Side-chain chemistry at a nanobody interface with a TfoX N-terminal domain

A site that mixes hydrocarbon, exposed backbone and positive charge poses a problem of compromise: a binder has to cover the nonpolar surface without leaving polar groups stripped of water and unpaired. The TfoX N-terminal domain-containing protein from the Terrabacteria group presented such a site, with largely nonpolar strands bordered by loops and a basic tail.

Target sequence: MELQALRQHLEEAAEQAAPGVPLSFRAMFGGLAAYAYGQVFASLSDVGLALKLPAQAQAALLEEAGAKRLQYDPGSPPSKQYVVVPEGFLARPEALAPWVKASLEHVAGLPPKARRR

Starting nanobody (VHH) sequence: QVQLQQSGGGLVQAGGSLRLSCAASGRTFGDNSVGWFRQAPGKEREFVGGINFEFSYITYADSVRGRFTISRDDAKATVYLQMNSLKPEDTAVYYCATALELSLYFYESYFDIWGQGTQVTVSS

Residues were numbered sequentially along each chain, without an antibody scheme. The nanobody met the target mainly through its CDR2 and CDR3 loops, and each mutant was made from, and compared with, the best binder so far, termed the working design. All structures and changes in binding were predicted by computation, and none was confirmed by measurement.

1. Y105N replaced a CDR3 tyrosine that lay against target A27, M28 and F29 and hydrogen-bonded to the A27 backbone. In predicted binding, the mutant outperformed the starting nanobody and became the working design. The asparagine only grazed A27 and F29, and binder L104 left target R26, so the contacts did not explain the gain. The ring may have been costly to accommodate.

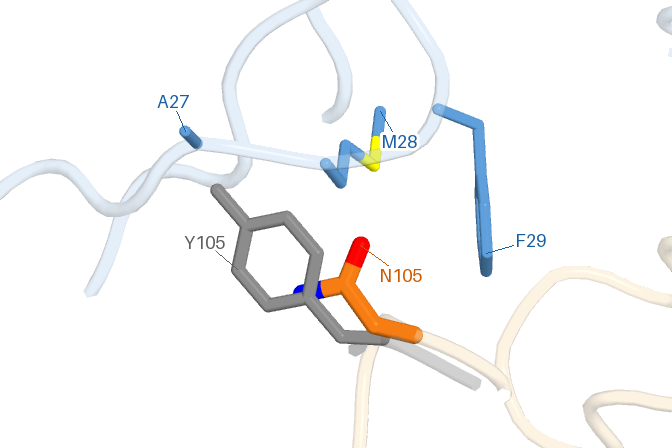
Y105N beside target A27, M28 and F29, with the old side chain in gray, the new in orange and target residues in blue. Each close-up shows one of several predicted models, with close polar atoms joined by dashes; some don't hold up in repeat predictions, and the text doesn't count them.

2. Y57K and Y110D altered a CDR2 tyrosine resting on target F29 and Y72 and a CDR3 tyrosine with no persistent contact. Predicted affinity was raised, and both edits were kept. K57 preserved the packing and added a hydrogen bond to the F29 backbone, although binder I58 lost its backbone bond to target S76. Lysine's aliphatic stem and donor tip plausibly suited this loop, while aspartate may have complemented the basic tail; neither edit was isolated.

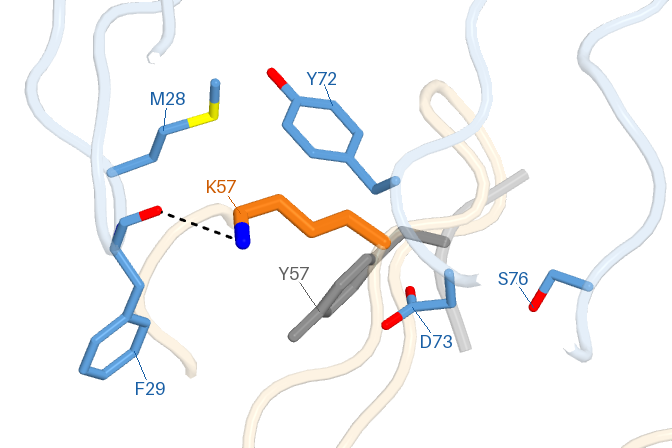
Y57K among target M28, F29, Y72, D73 and S76.

3. F55D and L102R changed a CDR2 phenylalanine enclosed by target M28, A33, V40, A42, S43, L70, Y72 and Y82, and a CDR3 leucine that brushed target Y35 and V40. Following these edits, the nanobody was predicted to bind far more weakly, and both were discarded. It adopted a different pose, with D55 grazing target R117 and R102 near the like charge of target R26. Emptying a hydrophobic pocket and introducing repulsion could both have contributed.

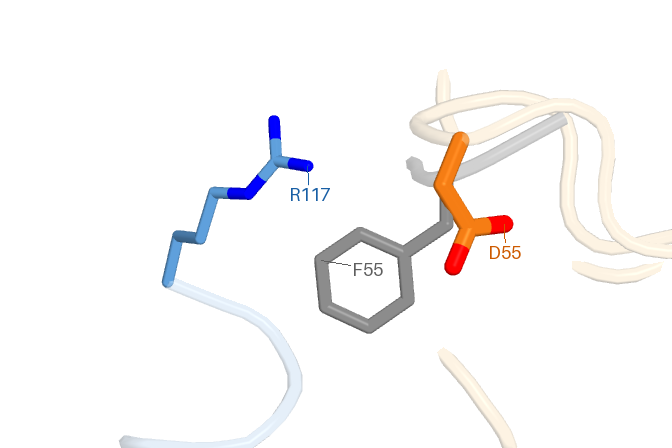
F55D and target R117, with the earlier binder superposed on the mutant's pose.

4. K57Y and L102I replaced the lysine that bonded to the target F29 backbone and the leucine lying loosely by target Y35 and V40. The modelled interface bound much worse, and the working design stood. I102 settled against V40, but Y57 kept only the contact with target Y72, and binder F55 lost target A42. This fitted a useful role for lysine, though the branched isoleucine might have shared responsibility.

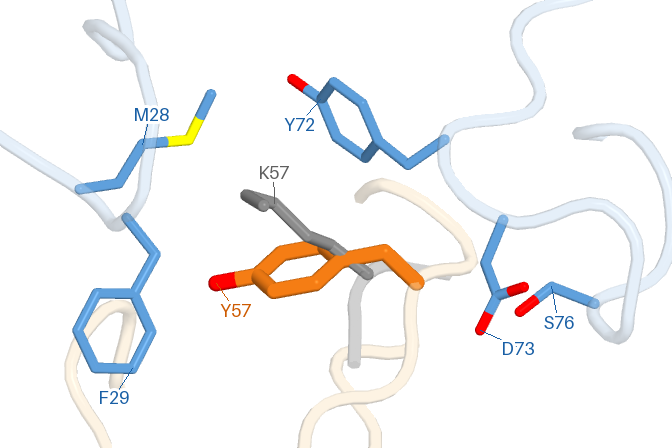
K57Y with target M28, F29, Y72, D73 and S76.

5. F55Y added a hydroxyl to the ring seated among target M28, V40, Y82 and their neighbours. Predicted binding deteriorated sharply, and the edit was rejected. The mutant could not be placed reliably, leaving its contacts unknown. The pocket may have had little tolerance for extra length or polarity.

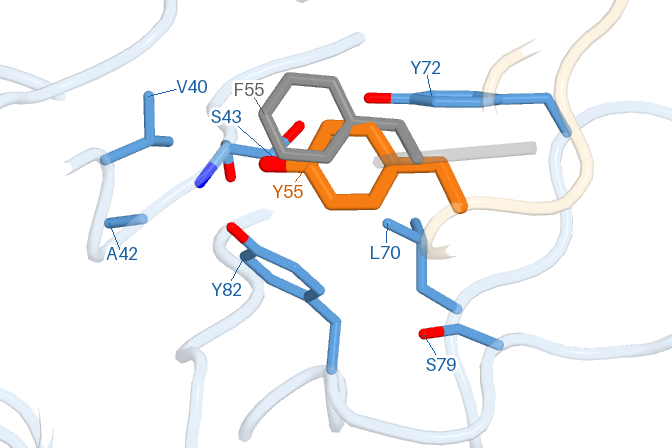
F55Y with target residues including V40, A42, S43 and Y82.

6. E54G, L102I, L104Y and N105L were combined. In the working design, CDR2 residue E54 formed a salt bridge with target K52 and a hydrogen bond with Y82. In CDR3, L102 skimmed target Y35 and V40, L104 covered target M28 and A33, and N105 by now bonded to the target backbone at A27 and F29. The mutant greatly underperformed the working design in predicted binding and was dropped. No dependable pose emerged; the removal of polar anchors from both loops was one possible cause.

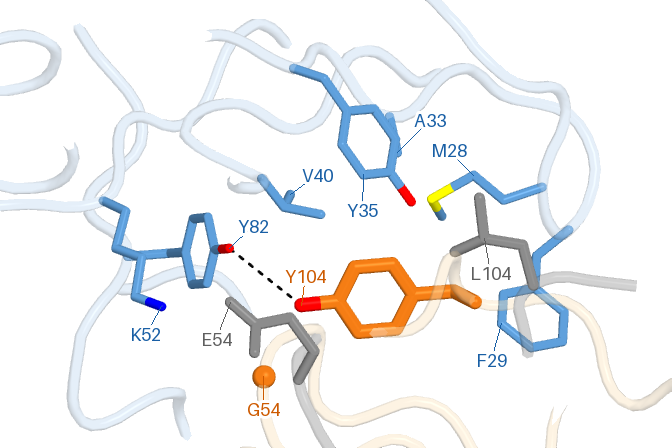
L104Y and E54G with target residues including M28, A33, K52 and Y82.

7. F106L shrank a CDR3 side chain that had no lasting target contact in the working design. Computed affinity was lowered, so phenylalanine stayed. Leucine was equally disengaged, while binder D74 gained a salt bridge with target K80 and binder N105 met target M28. These gains did not account for the decline, which perhaps reflected a role for the ring in shaping the loop.

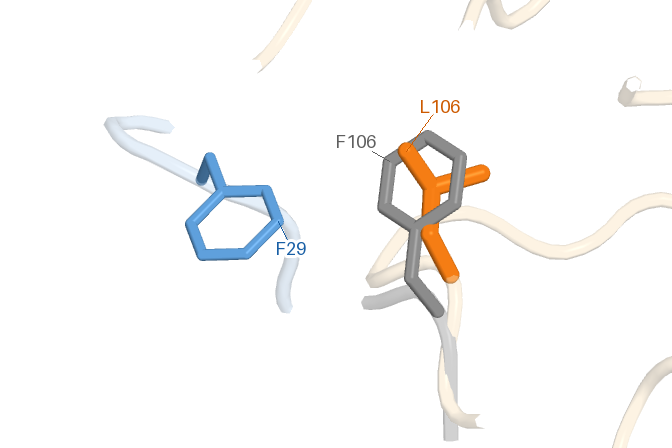
F106L shown with target F29.

8. L104M exchanged the leucine on target M28 and A33 for a longer, unbranched side chain. After this edit the nanobody was expected to bind more weakly, and leucine was retained. Methionine reached the same residues, but binder F55 lost target A42 and binder K57 lost its bond to target F29. The less flexible leucine may have seated the whole interface better.

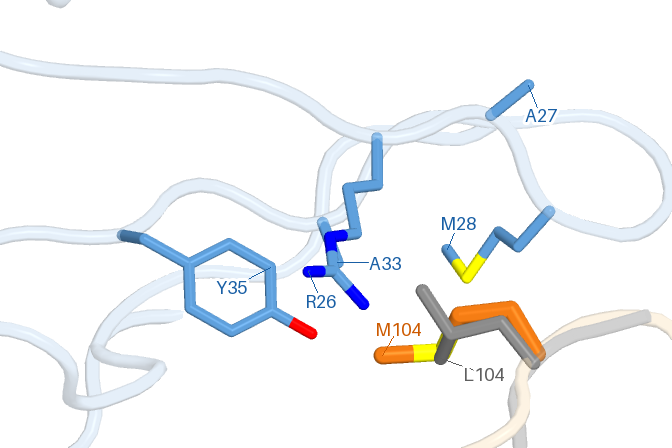
L104M beside target R26, A27, M28, A33 and Y35.

9. F55Y and I113V altered the ring in the target's pocket and a CDR3 residue without a stable target partner. The interface was predicted to bind far worse, and neither edit was kept. Y55 occupied the pocket and hydrogen-bonded to the target A42 backbone. Binder D31 and E54 engaged target K113, and binder I58 bonded to target S76, but the bond from K57 to target F29 disappeared. Given mutant 5, tyrosine probably sufficed to cause the loss despite these added contacts.

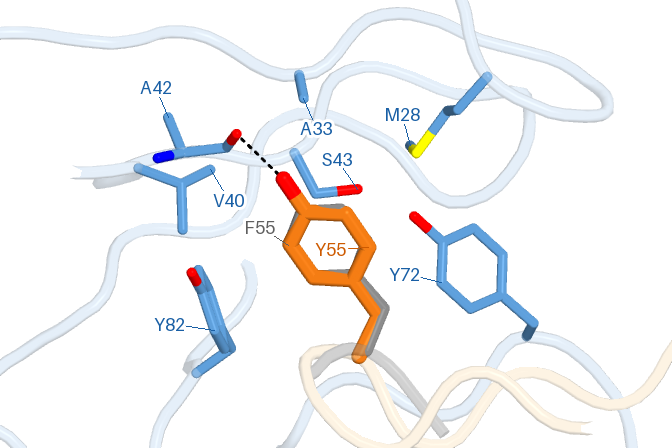
F55Y among target M28, A33, V40, A42, S43, Y72 and Y82.

10. R27I, S56I, L102Q and L104G spanned all three CDRs. Binder R27 had no regular contact, S56 skirted target Y72, D73, S76 and P77, L102 brushed target Y35 and V40, and L104 rested on target M28 and A33. Modelled binding deteriorated greatly, and the set was discarded. I56 met target P77, Q102 made a backbone hydrogen bond with target R26, and binder N52 reached target F29. However, G104 offered only glancing contact, and binder K57 and N105 each lost a bond to the target backbone, losses that may have outweighed the additions.

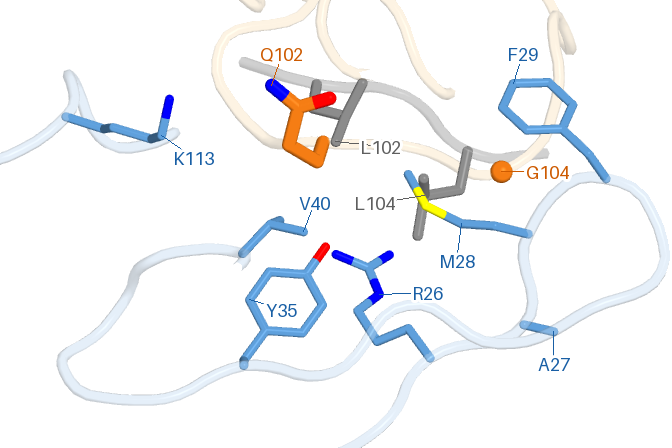
L104G and L102Q with target residues including R26, M28, Y35 and V40.

11. F55V put a small, branched side chain in place of the ring that stretched between target M28, V40, L70 and Y82. Its predicted binding fell far short of the working design's, and it was rejected. No trustworthy arrangement of the complex was found. Hydrophobicity alone seemed insufficient, presumably because valine was too short to fill the pocket.

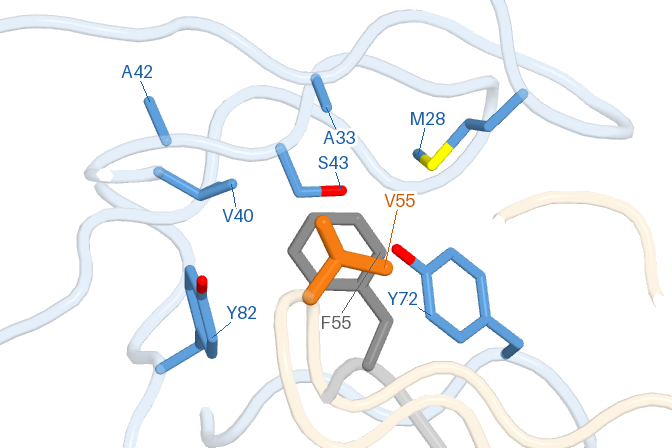
F55V with target residues including M28, V40, Y72 and Y82.

12. R27K, L100V, L102F and F106N changed peripheral positions: L100 grazed target R116, L102 grazed target Y35 and V40, and the others had no sustained contact. Expected affinity was greatly lowered, and none was carried forward. K27 remained unengaged, V100, F102 and N106 lightly touched target R116, R26 and F29, respectively, and binder N105 lost its bond to F29. Such modest changes explained little, although mutant 7 had also suggested a cost to replacing F106.

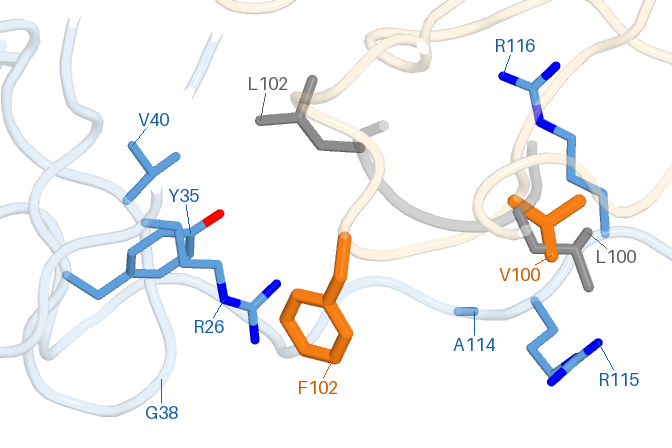
L102F and L100V with target residues including R26, Y35, V40 and R116.

13. E54P and L104Y replaced the glutamate paired with target K52 and Y82 and the leucine over target M28 and A33. Following these edits, the nanobody was computed to bind much more weakly, and both were dropped. Its placement was too uncertain to interpret. Proline could not supply the salt bridge and tyrosine may have been too bulky, but, as in mutant 6, their effects were inseparable.

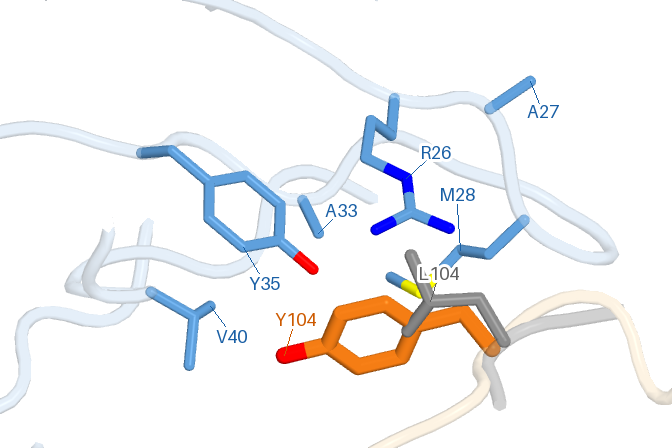
L104Y superposed on the earlier design's pose, with target residues including R26, M28, A33 and Y35.

14. N105I and F106W altered the asparagine bonded to the target backbone at A27 and F29 and its neighbour, which lacked a firm contact. The modelled interface bound worse, leaving the working design unchanged. I105 merely brushed A27, as W106 did F29. Binder E101 and L102 gained contacts with target R116 and V40, but binder F55, K57 and L104 each lost an interaction. Isoleucine's lack of a side-chain donor may have contributed, as may tryptophan's bulk.

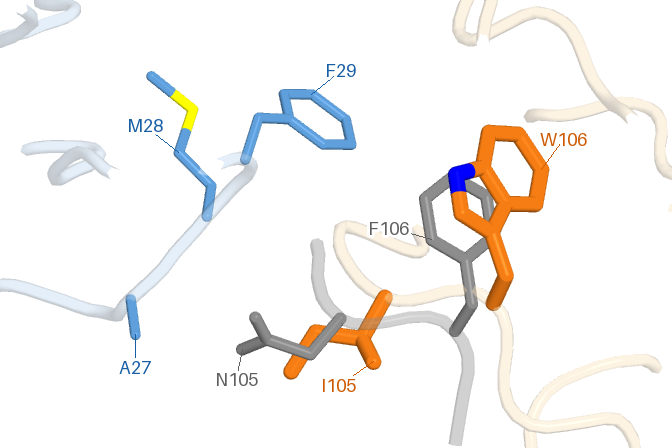
N105I and F106W beside target A27, M28 and F29.

15. N32G in CDR1 accompanied A99S, Y107P and S109E in CDR3, all at positions without persistent target contact. Predicted binding improved, and this mutant became the working design. S99 lightly touched target R116, and E109 lay at the edge of target R116 and R117. Attraction to the basic tail, or a change in loop shape from proline or glycine, could have helped, but no edit could be credited individually.

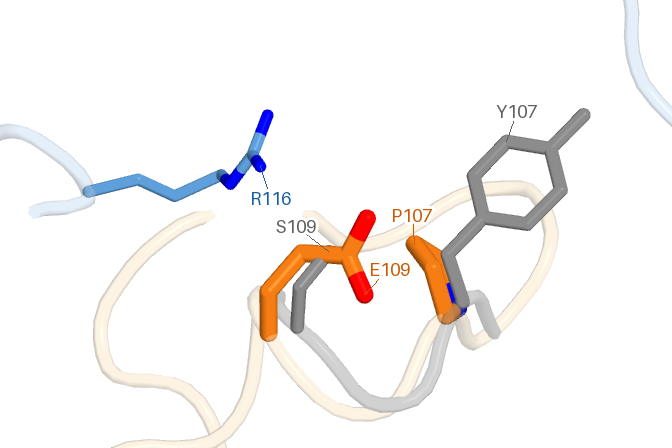
S109E and Y107P shown with target R116.

16. F55Y was made in this new background, where the phenylalanine still filled the pocket around target V40, A42 and Y82. The mutant underperformed the working design by a wide margin in predicted binding and was rejected. Tyrosine kept the same packing partners and bonded to the A42 backbone, but the pose shifted. That bond apparently did not repay the cost of desolvating and accommodating the hydroxyl.

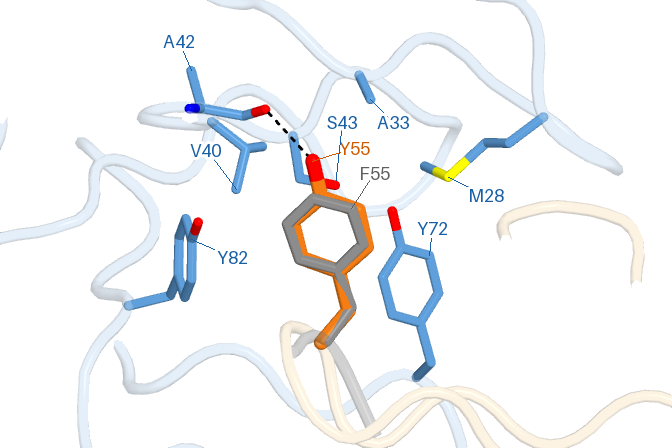
F55Y with target residues including A33, V40, A42 and Y82.

17. N105Y restored the original tyrosine where asparagine bonded to the target A27 backbone. Predicted affinity was lowered substantially, and asparagine was kept. The ring again lay across target A27, M28 and F29, now without the hydrogen bond. Together with mutant 1, this suggested that a compact polar residue suited this stretch of backbone better than broad aromatic contact did.

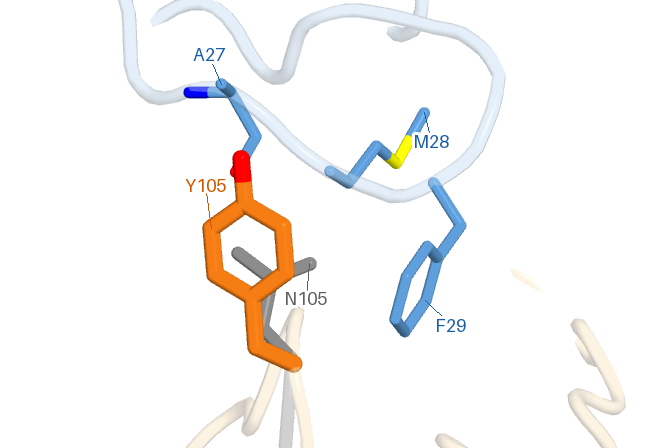
N105Y beside target A27, M28 and F29.

The best design overall was mutant 15, which carried N32G, Y57K, A99S, Y105N, Y107P, S109E and Y110D. It was predicted to bind far better than the starting nanobody, with moderate confidence in the modelled interface.

Final nanobody sequence: QVQLQQSGGGLVQAGGSLRLSCAASGRTFGDGSVGWFRQAPGKEREFVGGINFEFSKITYADSVRGRFTISRDDAKATVYLQMNSLKPEDTAVYYCATSLELSLNFPEEDFDIWGQGTQVTVSS

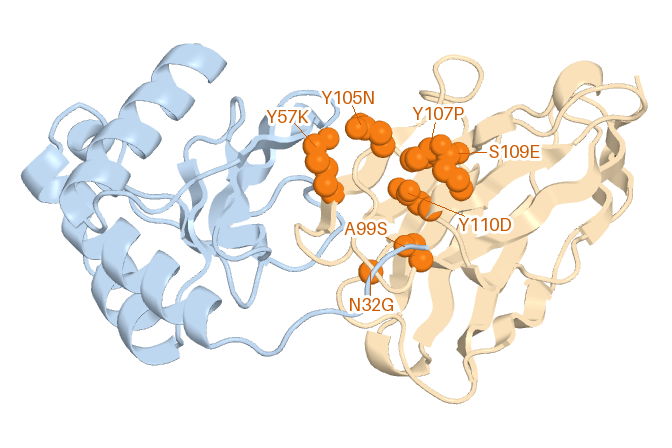
The final complex, with the target in pale blue, the binder in pale orange and side chains that differ from the start as orange spheres.

The predictions favored an interface centred on binder F55, whose unsubstituted ring filled the target's hydrophobic pocket. Beside it, the favored design used glutamate at 54 to pair with target K52 and Y82, and lysine at 57 to lie along target Y72 and reach the F29 backbone, although both preferences rested on combined edits. In CDR3, the predictions favored leucine at 104 over target M28 and A33, a small polar asparagine at 105 by the target A27 backbone, and phenylalanine at 106 despite its lack of steady contact. Acidic residues appeared to suit the basic tail: in the final model, binder E101 bonded to the target backbone at R115 and R116, and binder D110 formed a salt bridge with R116.

The edits to avoid, by these predictions, were tyrosine, valine and probably aspartate at 55, methionine at 104, tyrosine at 105 and leucine at 106. Every mutant that altered binder E54 or L102 also fared poorly, though always alongside other edits. Close fit in the pocket and well-matched polar groups around it were better guides to predicted binding than added contacts alone.